How does a small helical protein grip a surface that mixes oily side chains with charged ones? At this site on a response regulatory domain-containing protein from Sphingomonas, leucines and methionines lie among aspartates, a glutamate and arginines. A binder must cover the nonpolar groups while leaving the charges water or a partner.

Every structure and binding effect described here is computed, not measured.

Target sequence: MVLIVEDQPLHAKLFRDTLNASGFRSVTSATGLEGGLMAARIRPDLILIDVILPDMDGRTLIATLSSDQGADTVPIMAISARQDREMEESCLAAGASSFTAKPVVLAALVREARRLVGVTA

Starting design, an 89-residue minibinder: SPFDGIYRLLKEYKKALQAGDPDGIKDFFRKLVKLIRKIKKMDLSKEDKRILKLFQKLVIKRLEFFIKKYPKHAGEFKEIKAAHEEAAN

The two are predicted to dock like this:
Amino acid sequence: MVLIVEDQPLHAKLFRDTLNASGFRSVTSATGLEGGLMAARIRPDLILIDVILPDMDGRTLIATLSSDQGADTVPIMAISARQDREMEESCLAAGASSFTAKPVVLAALVREARRLVGVTA
Amino acid sequence: SPFDGIYRLLKEYKKALQAGDPDGIKDFFRKLVKLIRKIKKMDLSKEDKRILKLFQKLVIKRLEFFIKKYPKHAGEFKEIKAAHEEAAN
Repeated sequence: MVLIVEDQPLHAKLFRDTLNASGFRSVTSATGLEGGLMAARIRPDLILIDVILPDMDGRTLIATLSSDQGADTVPIMAISARQDREMEESCLAAGASSFTAKPVVLAALVREARRLVGVTA
Repeated sequence: SPFDGIYRLLKEYKKALQAGDPDGIKDFFRKLVKLIRKIKKMDLSKEDKRILKLFQKLVIKRLEFFIKKYPKHAGEFKEIKAAHEEAAN
């Protein structure tokens, strides 16, 4: 199960459809508050978080989910339209397992998702 | 699910965010704290208590953001934040 936290409807559909076509099950959430609640409830195997969300900096969500004492470590892929080193480093420091810049290369997205899920399985 | 009501409120939250409507955002958080108080009176599983605690952390951090984003509404957002902090105890 992959949780996709992304507010842009076309991007959310693209990521979901791509991952589903590659053998994943995935669900989407459009806000950080909903994404955080879903992450805690469904206990996904992987979380994709857009850093830019309508109600929070996605790095805040990453940090909160990474510090949750009751959960096993769940890999988090940070996704960002900003691709500078500072953004990547801050996502990793918040607890992301990887960083992917937009525009997303879909084949690379699938490879990275498989790598991260395999590490946690 | 004790969280079904929260998901319904989150739909209103999304609409208020899209509209840039601080009154709608305040209304969401006021309704949310009332719902959380009701949920905490239920006989919650250990897992549901953990989920609620994590969610309440996110809610409080979000109220801190809205206090800064909407300075004309900061007094009301601060009152709402205090209510959420009390409900989290």

Mutations are always in the binder, and each is made on the best design so far.

## Variant 1: A83E

Problem: A83, in helix 4, has no steady target contact. What does A83E do?

Solution: The mutation is predicted to be neutral and is not kept. The glutamate also stays clear of the target, which probably explains the indifference.

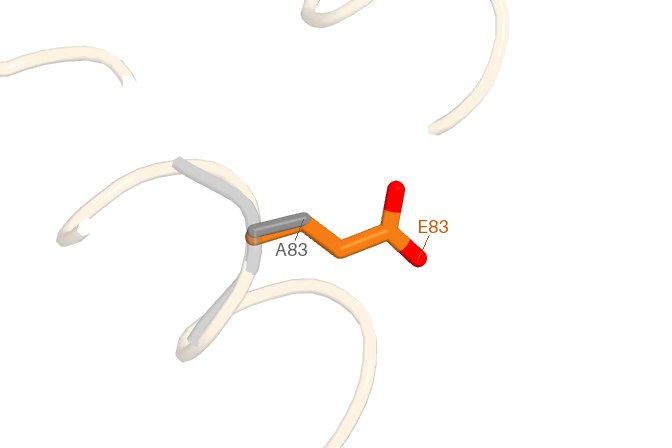
A83E, with no target residue near enough to draw; close-ups show old side chains in gray, new ones in orange and target residues in blue. The close-ups each come from a single predicted structure, whose polar contacts are dashed; only those that persist from model to model count as bonds in the text.

## Variant 2: K14R

Problem: K14, in helix 1, rests against target A30 and T31. How does K14R fare?

Solution: It is predicted to be tolerated, without gain, so lysine stays. Arginine keeps those contacts and adds a salt bridge to target E34, perhaps worth little where water competes for both charges.

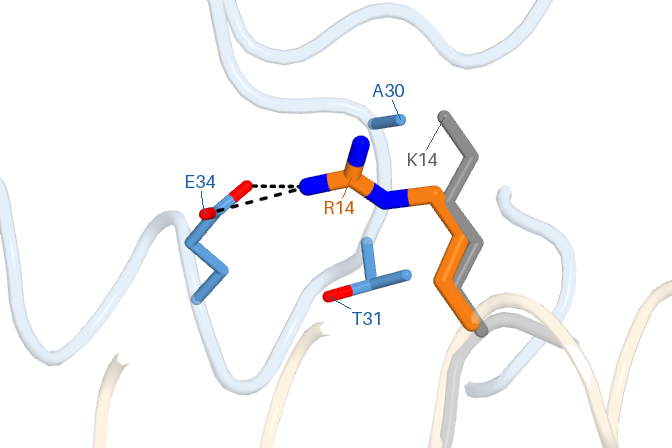
K14R with target A30, T31 and E34.

## Variant 3: K57R

Problem: K57, in helix 3, has no lasting hold on the target. Does K57R matter?

Solution: Predicted binding is about the same, and the mutation is set aside. Arginine forms a salt bridge with target D68, but binder R50 already pairs with that aspartate, so another partner may add little.

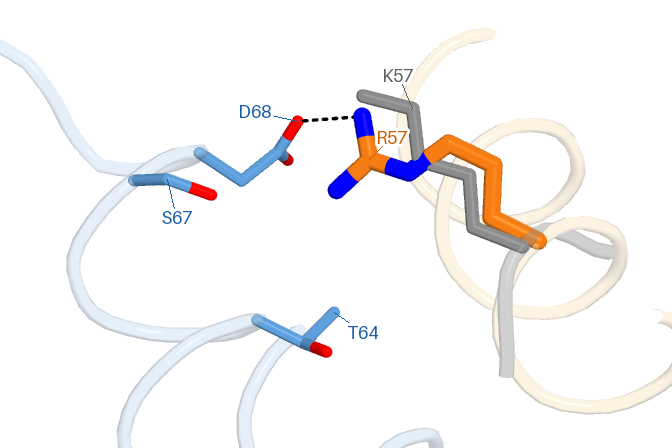
K57R with target T64, S67 and D68.

## Variant 4: L17F

Problem: L17, in helix 1, lies against target loop residues P54 and D55. What follows from L17F?

Solution: This variant is a poorer predicted binder and is dropped. Phenylalanine touches the same residues, but binder Y13 loses target T31 and binder R62 stops resting on target D55. The larger ring may crowd its neighbors.

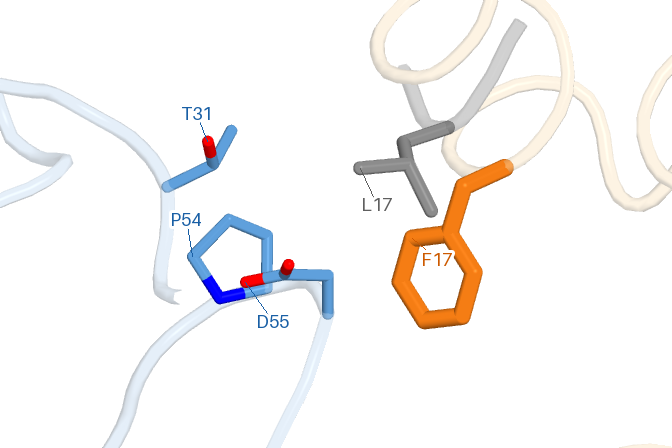
L17F with target T31, P54 and D55.

## Variant 5: E47D

Problem: E47, in helix 3, forms a salt bridge with target R43. What is the effect of E47D?

Solution: The computed effect is neutral, and glutamate remains. The shorter aspartate loses the bridge, suggesting that this design does not depend on it.

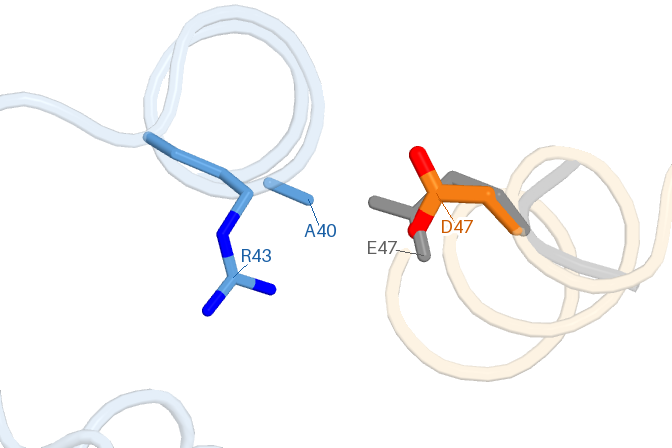
E47D with target A40 and R43.

## Variant 6: L58F

Problem: L58, in helix 3, nestles against target G36, L61 and T64. How does L58F compare?

Solution: It is predicted to be tolerated but is not adopted. The ring reaches target G36 and T64 but not L61, while binder L10 gains target L33 and binder I6 loses target L37. The interface seems to accommodate the bulk by trading contacts.

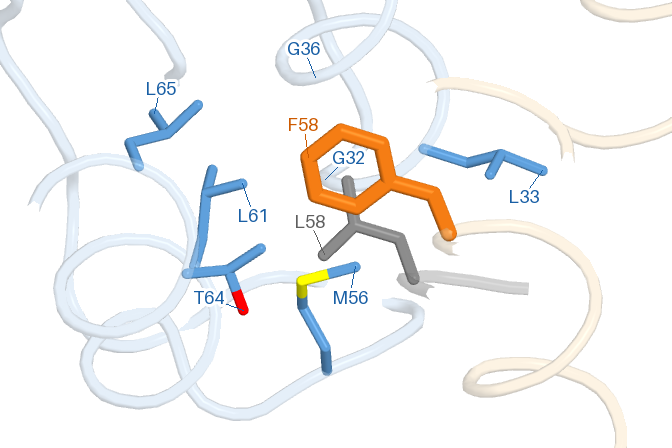
L58F amid target residues including G36, L61 and T64.

## Variant 7: S1F

Problem: S1, in the binder's opening loop, hydrogen-bonds to target R41. What happens with S1F?

Solution: The mutation is predicted to impair binding and is discarded. Phenylalanine leans on target R41 without that bond, and binder F3 loses target L37 and R41. The new ring may displace a useful neighbor.

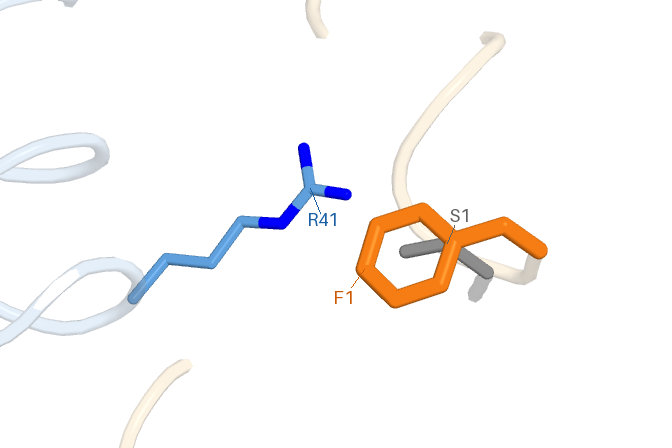
S1F with target R41.

## Variant 8: Y13H

Problem: Y13, in helix 1, touches target T31, L33 and D55 and hydrogen-bonds to that aspartate. What does Y13H bring?

Solution: It is predicted to be beneficial, and this variant becomes the best design so far. Histidine has no steady target contact, but binder L10 and V59 now reach target L33, and binder K61 meets target T60. Some helix 1 contacts go, including binder Y7's hydrogen bond to target R41. The smaller ring may let the helices settle more closely around the target leucine.

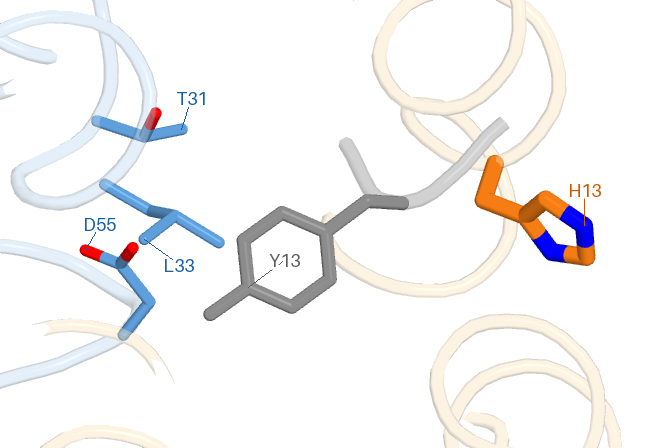
Y13H with target T31, L33 and D55.

## Variant 9: K72D

Problem: K72, in helix 4, makes no steady contact with the target. How does the Y13H design respond to K72D?

Solution: The charge reversal is predicted to be strongly deleterious and is rejected. Aspartate makes no contact either, yet binder L17 and F65 part from target P54. The effect appears indirect, and the contacts do not reveal its cause.

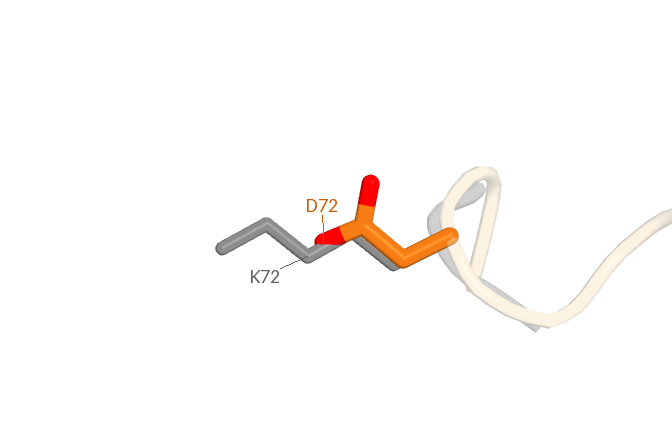
K72D, with no target residue near enough to draw.

## Variant 10: K69R

Problem: K69, in helix 3, only grazes target P54. What comes of K69R?

Solution: This is a much poorer predicted binder, so lysine stays. Arginine finds no steady partner, while binder L10 loses target L33 and binder L17 leaves the target loop. Why so conservative a mutation costs so much is unclear.

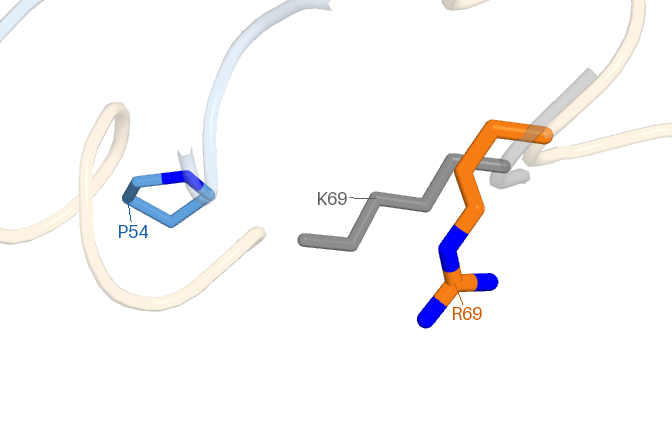
K69R with target P54.

## Variant 11: F66L

Problem: F66, in helix 3, lies against target D55. How does F66L perform?

Solution: It is predicted to be very damaging and is not kept. Leucine has no steady target contact, and binder L17 loses target P54 and D55. A smaller side chain may fall short of this loop.

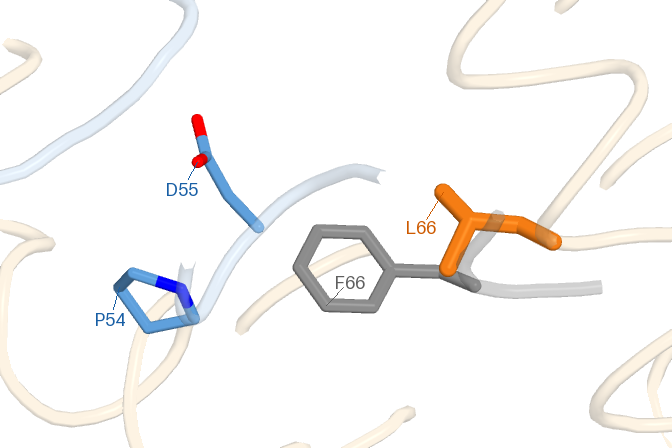
F66L with target P54 and D55.

## Variant 12: F66I

Problem: F66I replaces the same ring beside target D55 with a β-branched side chain. What results?

Solution: Predicted binding is again far poorer, and phenylalanine remains. Isoleucine also misses the target. Both results suggest that this position needs the ring's reach or flat shape as well as nonpolar character.

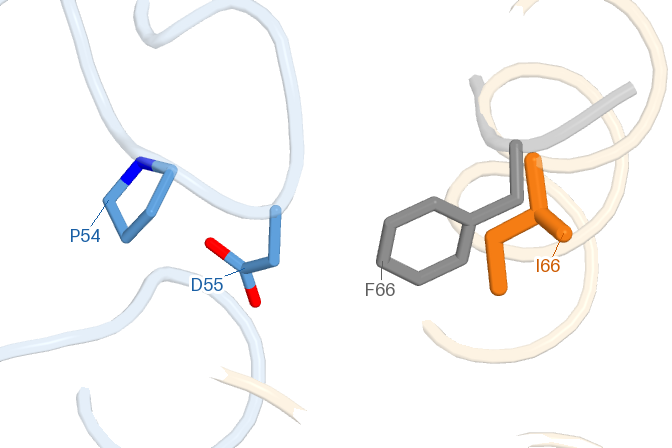
F66I with target P54 and D55.

## Variant 13: K61T

Problem: K61, in helix 3, now rests on target T60. What does K61T change?

Solution: The mutation is predicted to impair binding severely and is dropped. Threonine still touches target T60, but binder V59 loses target L33. Threonine suits helices less well than lysine, which may unsettle this stretch.

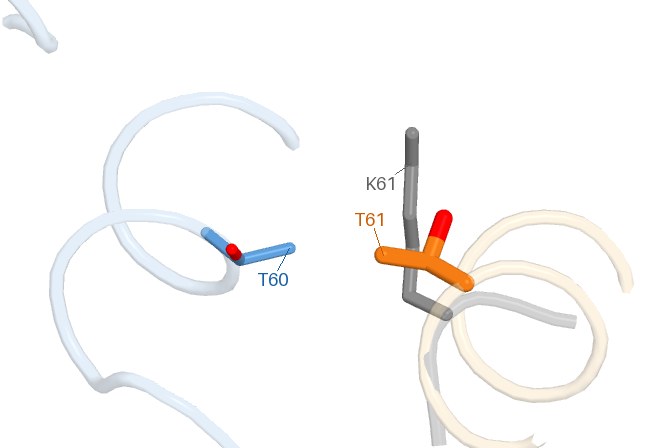
K61T with target T60.

## Variant 14: F55I

Problem: F55, in helix 3, covers target L33 and L37. What is the outcome of F55I?

Solution: It is predicted to be highly deleterious and is not carried forward. Isoleucine reaches only target L37, and binder S1 and F3 let go of target R41. The broad ring is probably needed to span both leucines.

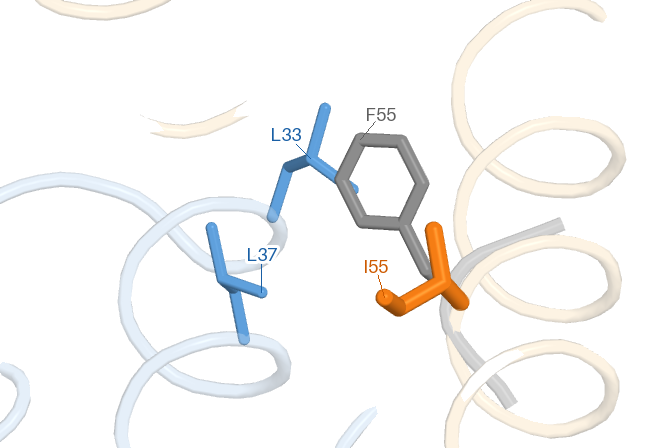
F55I with target L33 and L37.

## Variant 15: K57R

Problem: In the Y13H design, K57 just brushes target T64. How does K57R fare in this setting?

Solution: Here it gives a far poorer predicted binder and is rejected. Arginine hydrogen-bonds to target S67 and pairs with target D68, while binder L54 loses target T64. The same salt bridge accompanied a neutral result earlier, so the cost seems to depend on the surrounding design.

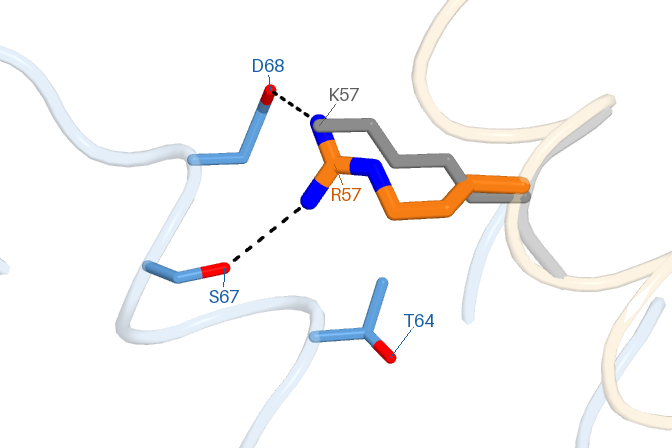
K57R in the Y13H design, with target T64, S67 and D68.

## Variant 16: E47D

Problem: E47 still pairs with target R43. What does E47D do alongside Y13H?

Solution: This time it is predicted to be severely damaging, and glutamate stays. The bridge survives, but binder L54, V59 and F65 lose target T64, L33 and P54, respectively. Holding it with a shorter side chain may shift helix 3, a strain avoided earlier when the bridge broke.

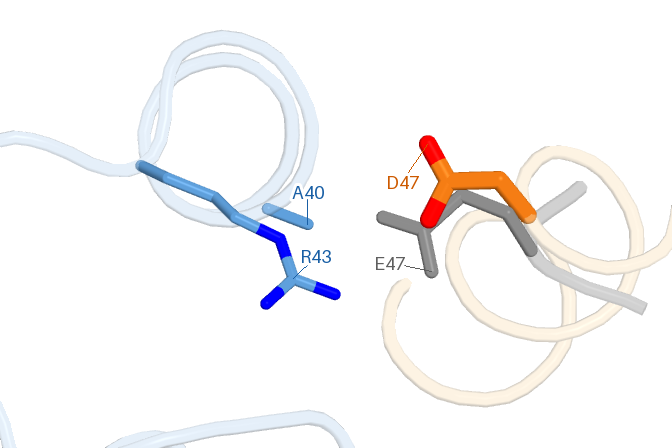
E47D in the Y13H design, with target A40 and R43.

## Variant 17: R62A

Problem: R62, in helix 3, touches target L33 and D55 and forms a salt bridge with the latter. What is the effect of R62A?

Solution: The mutation is predicted to improve binding and is kept. Alanine touches only target L33. Binder I6 regains target L37, Y7 again hydrogen-bonds to target R41, and Q18 bonds to the backbone of target D7. A small nonpolar group may fit here better than a long charged one. Binder L17 leaves the target loop here too, so that loss alone is unlikely to explain the earlier setbacks.

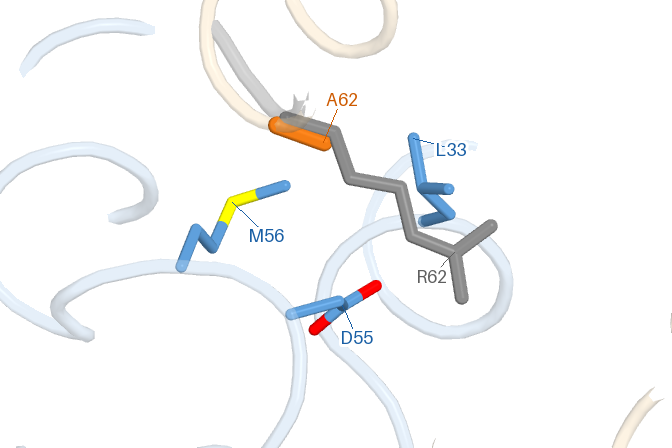
R62A with target L33, D55 and M56.

## What this target wants

The best design overall carries Y13H and R62A. It is a far better predicted binder than the start, with a confidently modelled interface.

Final design: SPFDGIYRLLKEHKKALQAGDPDGIKDFFRKLVKLIRKIKKMDLSKEDKRILKLFQKLVIKALEFFIKKYPKHAGEFKEIKAAHEEAAN

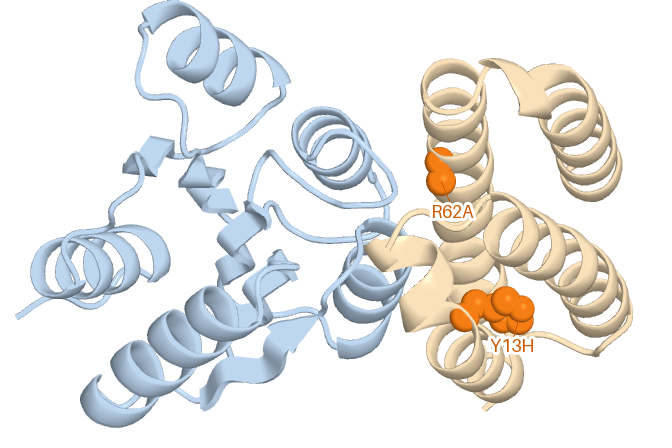
The final complex, with the target pale blue, the binder pale orange and the mutated side chains as orange spheres.

The predictions favor nonpolar cover for target L33 and L37. Binder F55 spans both, F28, F29, V59 and A62 surround the first, and F3, I6 and Y7 meet the second. Position 58 takes leucine or, in the starting design, phenylalanine against target G36 and T64. Binder F65 and F66 cover the target loop around D55, and the ring at 66 is preferred to leucine or isoleucine.

At the polar edge, the predictions favor serine at binder position 1 for target R41, glutamate at 47 for target R43, and lysine at 57, 61, 69 and 72. They also favor smaller side chains at 13 and 62, even at the price of polar bonds to target D55.

They argue against phenylalanine at binder positions 1 and 17, against counting on extra salt bridges, and against assuming that a mutation neutral in one design stays neutral in the next.